Side-chain swaps in a minibinder against an ester cyclase

The target is an ester cyclase from Enterobacterales, or possibly one domain of it.

Target sequence: MTRLRGFSPQFDSIQQFILTLTHVVWEQKDIGQLADFYAMPVVFTTPEKQLHELSQFMRLTLEAMHSFPQRAVLTEDILCSQNPGDEYYAAQRTVARIQHQGEGFFGPPTGKNVWVRTWADRICVDGAVRQEWLLQDRAAIVAQLGLDVREFAVNLATMRQQLGVEMVSAETRLC

Starting binder sequence: SSSRSEVFFFLFLLHVLLFLIDEDDDGELTEEEKEELRKAAIEAARKAMRSRGLGTDFVFVRYRR

Predicted complex (target, then binder):
């Protein structure tokens, strides 16, 4: 017996769908399976911009996993509801311990373990995420890496101005 | 930019607010006061969703204690 409508029969609840997505993609690092959980088209919204293609999000994910390949992710809560039309709203907060082992947005690898919270709120229909709002506490990462949070923010703003181009790759790394 | 999108963004902000309520451990709020604020936040979400004809039956699951 399942209340979940429009999803693979293996899922009994929207919470299970979200937890499975989190485990498969973010802990097992099976990035190819993003297409199994996300619709095309899909909208990702961050504080800086919106992404309208799953491929843009896949690139962000690959860059994050290059910089922080060691990841342990715990879901702290899920707030969800079922809307008309078998639409599911699911708001998830995770906390992750990640280890800085690769060159990337935060500079050369430091080897340090950091804890970071991420909010991922999703609209899901027909077995897939259609919209997602993302917030990661990157200031916490910068501080735990031993970097000056204010100086890092200034350098980032300067780099964005100097590039003067579509900020897709630079802004996607800020997520 | 639709009114639905605005409601979901509002819910996103309320989700962050629930975290901030939980993390107020310095004694400014009693556990009863924290619960009252949580209930108020959820009710605000319900009202916002109801005004758009969306579901109002929230399930909140906490995995960390």
């Amino acid at each position: 017996m399942t209340r979940l409508r429009g999803f693979s029969p293996q899922f009994d609840s929207i919470q299970q769908f979200i937890l499975t997505l989190t485990h498969v993609v973010w802990e097992q690092k099976d990035i190819g399976q993003l297409a199994d959980f996300y619709a095309m088209p899909v909208v990702f919204t961050t504080p800086e911009k919106q992404l309208h293609e799953l491929s843009q999000f896949m690139r962000l994910t690959l860059e994050a996993m290059h910089s922080f390949p060691q990841r342990a992710v715990l879901t702290e809560d899920i707030l969800c509801s079922q809307n008309p039309g078998d639409e599911y709203y699911a708001a998830q907060r995770t906390v992750a311990r990640i280890q800085h082992q690769g060159e990337g947005f935060f500079g050369p690898p430091t080897g340090k373990n950091v804890w970071v919270r991420t909010w991922a709120d999703r609209i899901c229909v027909d077995g897939a995420v259609r919209q997602e709002w993302l917030l990661q506490d990157r200031a916490a990462i910068v501080a735990q890496l031993g970097l000056d949070v204010r100086e890092f923010a200034v350098n980032l703003a300067t780099m964005r101005q100097q590039l003067g181009v579509e900020m897709v790759s630079a802004e996607t790394r800020l997520c | 930019s639709s009114s639905r999108s605005e409601v979901f963004f509002f819910l996103f902000l309320l989700h962050v607010l629930l975290f901030l309520i939980d993390e107020d451990d310095d004694g400014e709020l009693t556990e009863e006061e924290k619960e009252e604020l949580r209930k108020a936040a959820i009710e605000a979400a319900r009202k916002a969703m109801r005004s758009r004809g969306l579901g109002t039956d929230f399930v909140f699951v906490r995995y960390r204690r």

All structures and effects on binding are computed, not measured, and reflect how a structure prediction model judges the interface.

Round 1 tries R64G, and predicted binding is essentially unchanged. In a binder loop, R64 forms a salt bridge with target E76 but also lies near the positive target R117. Glycine gives up both attraction and repulsion, which may cancel. The starting binder remains the best design so far.

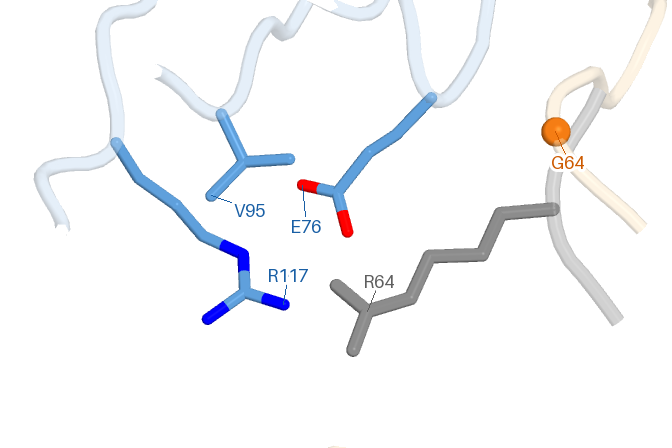
R64G beside target E76, V95 and R117, with the old side chain in gray, the new in orange and target residues in blue. These views use one predicted model apiece and draw its polar contacts as dashes; the text counts only contacts that most of the models share.

In round 2, F58Y ranks worse and is dropped. On the binder's strand, F58 rests against target L79, S81 and Y89. Tyrosine loses the S81 contact, although other binder residues gain contacts nearby. Its added hydroxyl may fit poorly in this largely nonpolar patch.

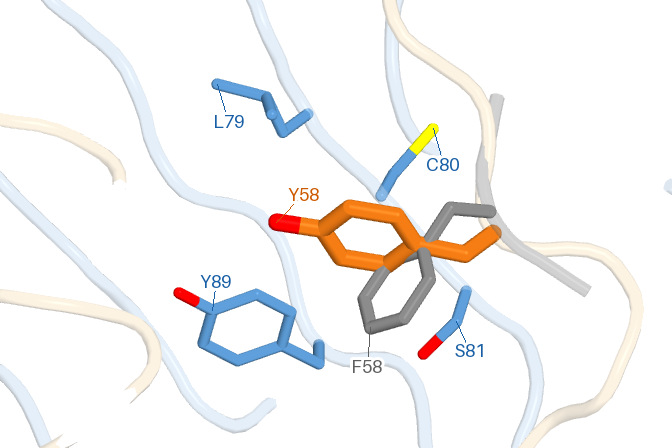
F58Y with target L79, C80, S81 and Y89.

Round 3 brings G55Q+F58S, a large predicted loss, and neither swap is kept. Beforehand, the backbone of binder loop residue G55 hydrogen-bonds to target N83, while F58 covers the patch around target L79. The variant cannot be placed reliably, so its contacts are unknown. Losing the ring, the glycine's flexibility or both could be responsible.

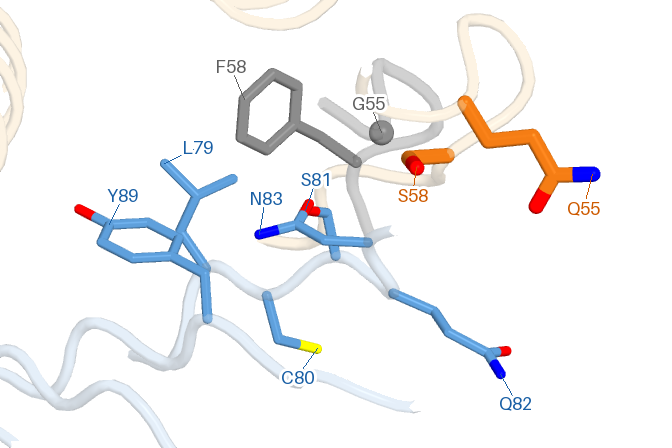
G55Q+F58S laid onto the earlier pose, with target L79, C80, S81, Q82, N83 and Y89.

M49Y, in round 4, is expected to hurt and is set aside. From the binder's second helix, methionine only grazes target S81 and N83. Tyrosine leans on both and hydrogen-bonds to N83, but binder L54 and G55 lose their hold on that residue. The larger ring seems to displace the loop.

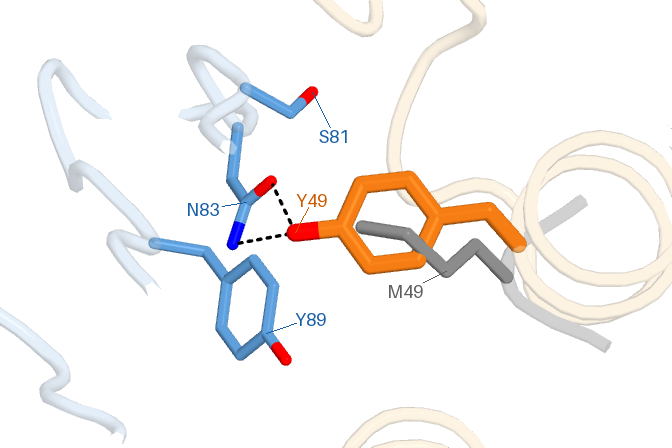
M49Y with target S81, N83 and Y89.

Round 5 tests R64Y, which ranks about level and is not adopted. The salt bridge to target E76 gives way to a backbone hydrogen bond with it and a contact with target L74. As glycine is also tolerated, this side chain appears to matter little.

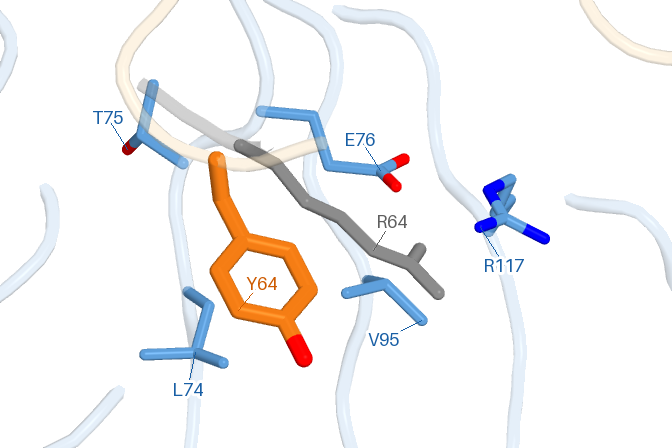
R64Y with target L74, T75, E76, V95 and R117.

Round 6 makes the double swap V16R+G55N, a predicted gain that becomes the best design so far. On the binder's first helix, arginine keeps valine's contact with target W119 and reaches target D121 to form a salt bridge. In the loop, N55 hydrogen-bonds to the backbone of target Q82, replacing glycine's bond to target N83. Binder L11, L14 and H15 also settle against target L79, while binder F12 leaves target W119, W133 and L135. This round alone cannot divide the credit between the swaps.

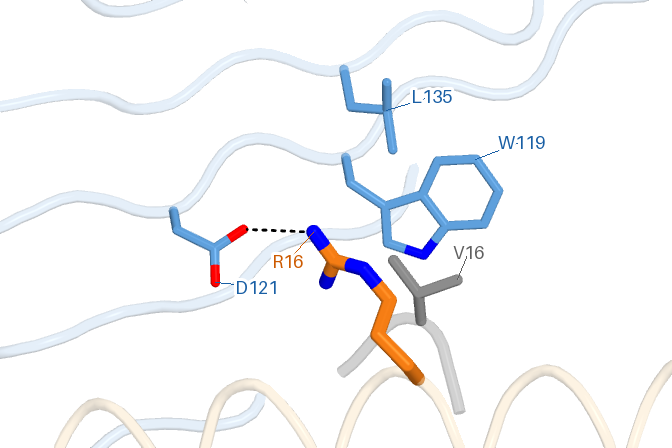
V16R with target W119, D121 and L135.

With F8I+Y63D in round 7, predicted binding is sharply reduced, and the pair is discarded. On the first helix, I8 retains the contact with target Y89 and adds target I123. On the strand, D63 preserves the backbone bond to target E76 but loses the ring's packing against target L19 and T75 through I78. Binder R62 also comes near the like-charged target R93. Trading a broad ring for a negative charge beside target E76 and D77 is a plausible cause, though neither swap is tested alone.

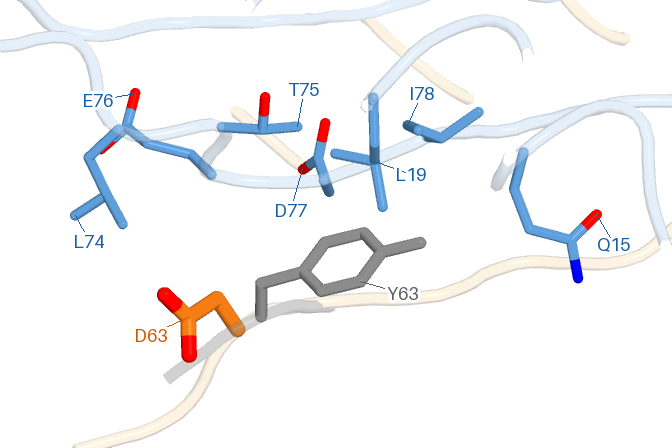
Y63D with target Q15, L19 and L74 through I78.

Round 8, F19W, makes little predicted difference, so phenylalanine stays. Either ring on the first helix lies against target R93, R117 and W119. The extra bulk finds no new partner, and binder E23 loses its salt bridge with target R117.

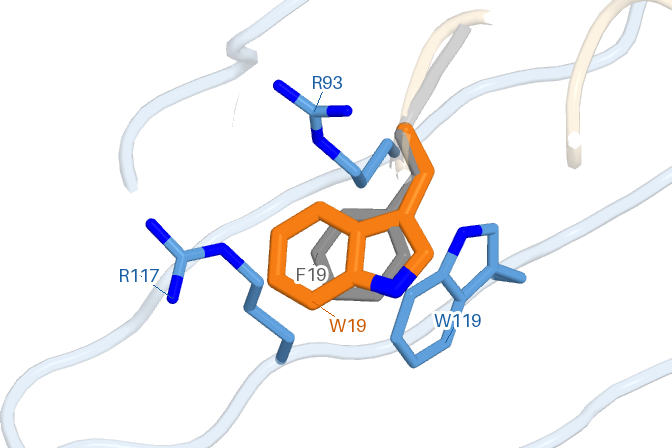
F19W with target R93, R117 and W119.

In round 9, R65M leaves predicted binding about where it was and is not kept. The binder's last residue touches target L74 either way, and methionine adds target E76 without evident benefit.

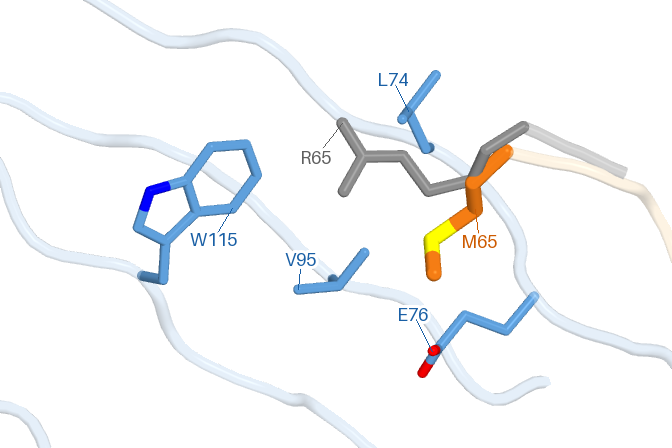
R65M with target L74, E76, V95 and W115.

The round 10 variant, L18D+F19V, is predicted to bind worse and is dropped. In the first helix, L18 only brushes target R93, whereas F19 lies across target R93, R117 and W119. Neither replacement holds a steady contact. The binder shifts, and its L11 and L14 leave target L79 as other contacts form. Valine may be too short to replace the ring, and aspartate may unsettle the helix, but their effects cannot be separated.

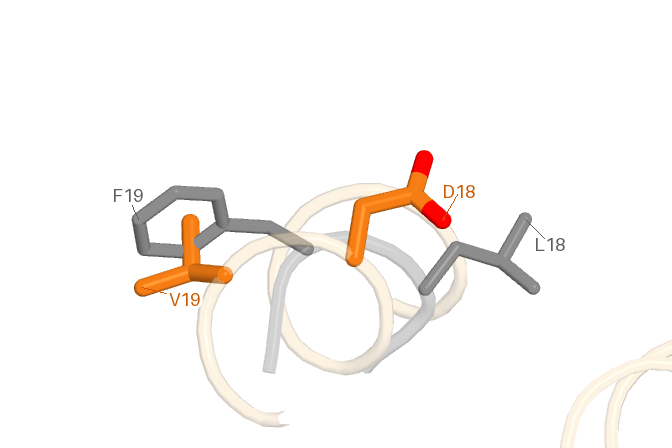
L18D+F19V with the old binder laid onto the new pose and no target residue near enough to draw.

Round 11 introduces F8Y, which ranks better and is carried forward. Phenylalanine at this first-helix position touches only target Y89. Tyrosine keeps that contact, adds target N83 and I123, and hydrogen-bonds to target E87. Binder D57 also gains a backbone bond with target Q82. The same added hydroxyl is a predicted loss at binder position 58, and the difference may be that here it finds a polar partner.

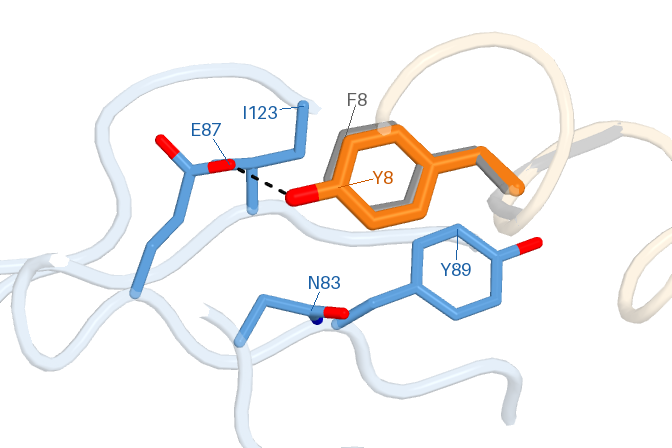
F8Y with target N83, E87, Y89 and I123.

Round 12 applies R16V, a large predicted loss, so arginine stays. In the best design so far, binder R16 rests on target W119, and its salt bridge to target D121 is no longer seen. Valine touches target W119 and L135, while the bond between binder D57 and target Q82 disappears. This reversal shows that R16 matters to the prediction, though the contacts do not fully say why. Its length or its charge near target D121 may contribute.

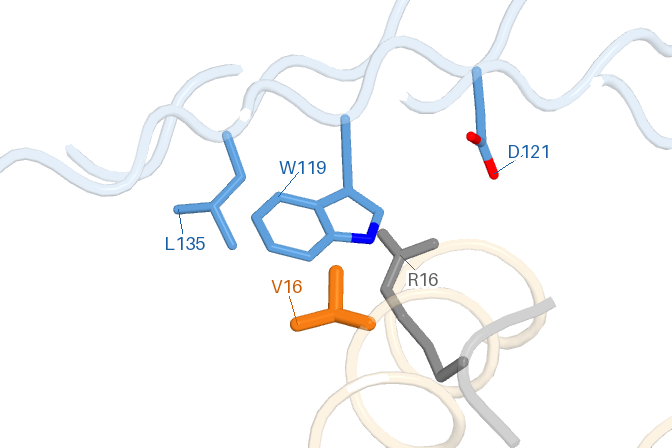
R16V with target W119, D121 and L135.

R16P, in round 13, ranks far worse and is discarded. Like valine, proline touches target W119 and L135. Binder Y8 and F12 gain contacts, but binder L11 and L14 come away from target L79. Proline may distort the helix, yet valine's result suggests that losing arginine is costly in itself.

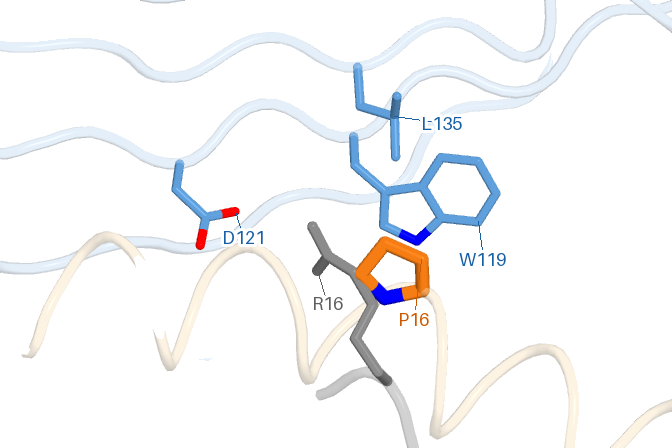
R16P with target W119, D121 and L135.

Round 14 tries V59T, with no appreciable predicted effect, and valine is retained. Threonine loses the contact with target M1, and binder D57 loses its bond to target Q82. The strand's backbone bond to target C80 survives, probably because both branched residues suit a strand. The missing D57 bond is therefore unlikely to explain round 12 by itself.

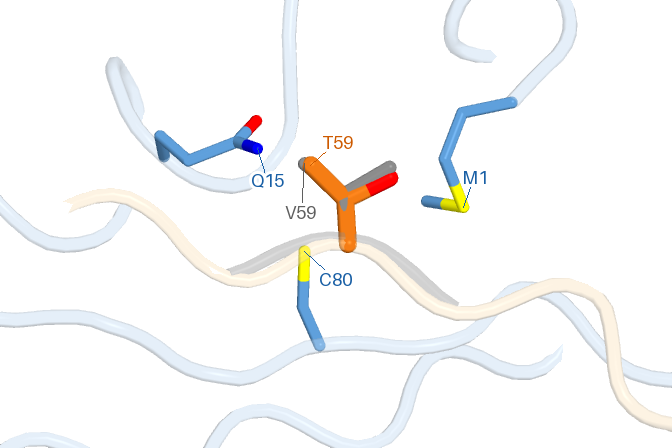
V59T with target M1, Q15 and C80.

In round 15, F60R reduces predicted binding and is not adopted. On the strand, F60 lies against target D77 and L79. Arginine exchanges that packing for a salt bridge with D77, but also sits near the positive target R93. Binder D57 lets go of target M1 and Q82 as well. The new charge pair apparently cannot make up for these costs.

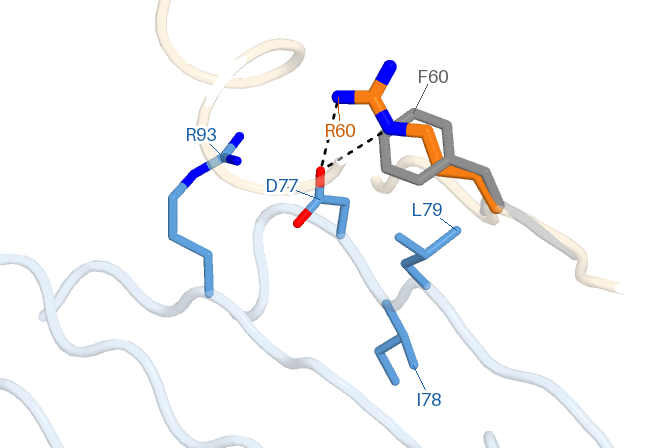
F60R with target D77, I78, L79 and R93.

Round 16 tests R62E, which is expected to hurt greatly and is dropped. Both residues at this strand position only skim target E76 and D77, and binder Y8 even gains a hydrogen bond to target N83, so direct contacts do not explain the loss. Longer-range repulsion between glutamate and those acidic residues is one possibility.

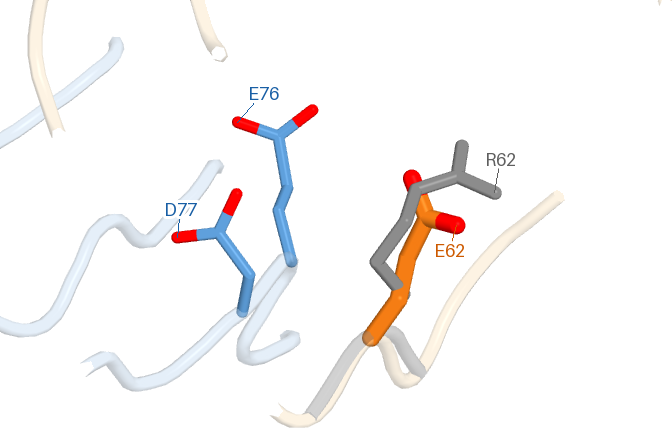
R62E with target E76 and D77.

The best design overall comes from round 11 and carries F8Y+V16R+G55N. It ranks far better than the start, and its interface is predicted with confidence.

Final binder sequence: SSSRSEVYFFLFLLHRLLFLIDEDDDGELTEEEKEELRKAAIEAARKAMRSRGLNTDFVFVRYRR

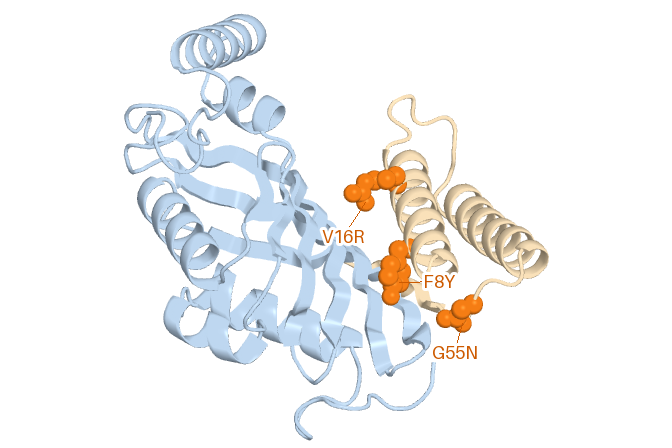
The final complex, with the target in pale blue, the binder in pale orange and side chains that differ from the start as orange spheres.

The predictions favor a binder that pairs a strand with the target's sheet and lays a helix alongside. The backbones of binder V59, V61 and Y63 bond to target C80, I78 and E76. Phenylalanines at binder positions 58 and 60 cover target L79, and binder Y63 supplies a broad aromatic contact. In the preceding loop, binder N55 bonds to target Q82 and N83, though its separate value is untested.

On the helix, the predictions favor tyrosine at position 8 to reach target E87, and arginine at 16 against target W119. An aromatic ring probably suits position 19. Binder L11, L14 and H15 gather on target L79, while binder R4, D22 and E23 pair with target E87, R93 and R117, respectively.

The predictions disfavor tyrosine at binder positions 49 and 58, valine or proline at 16, arginine at 60 and glutamate at 62. Removing the rings at 19, 58 or 63 also looks costly, though that evidence comes from paired swaps. Positions 59, 64 and 65 tolerate the replacements tried, without a predicted gain.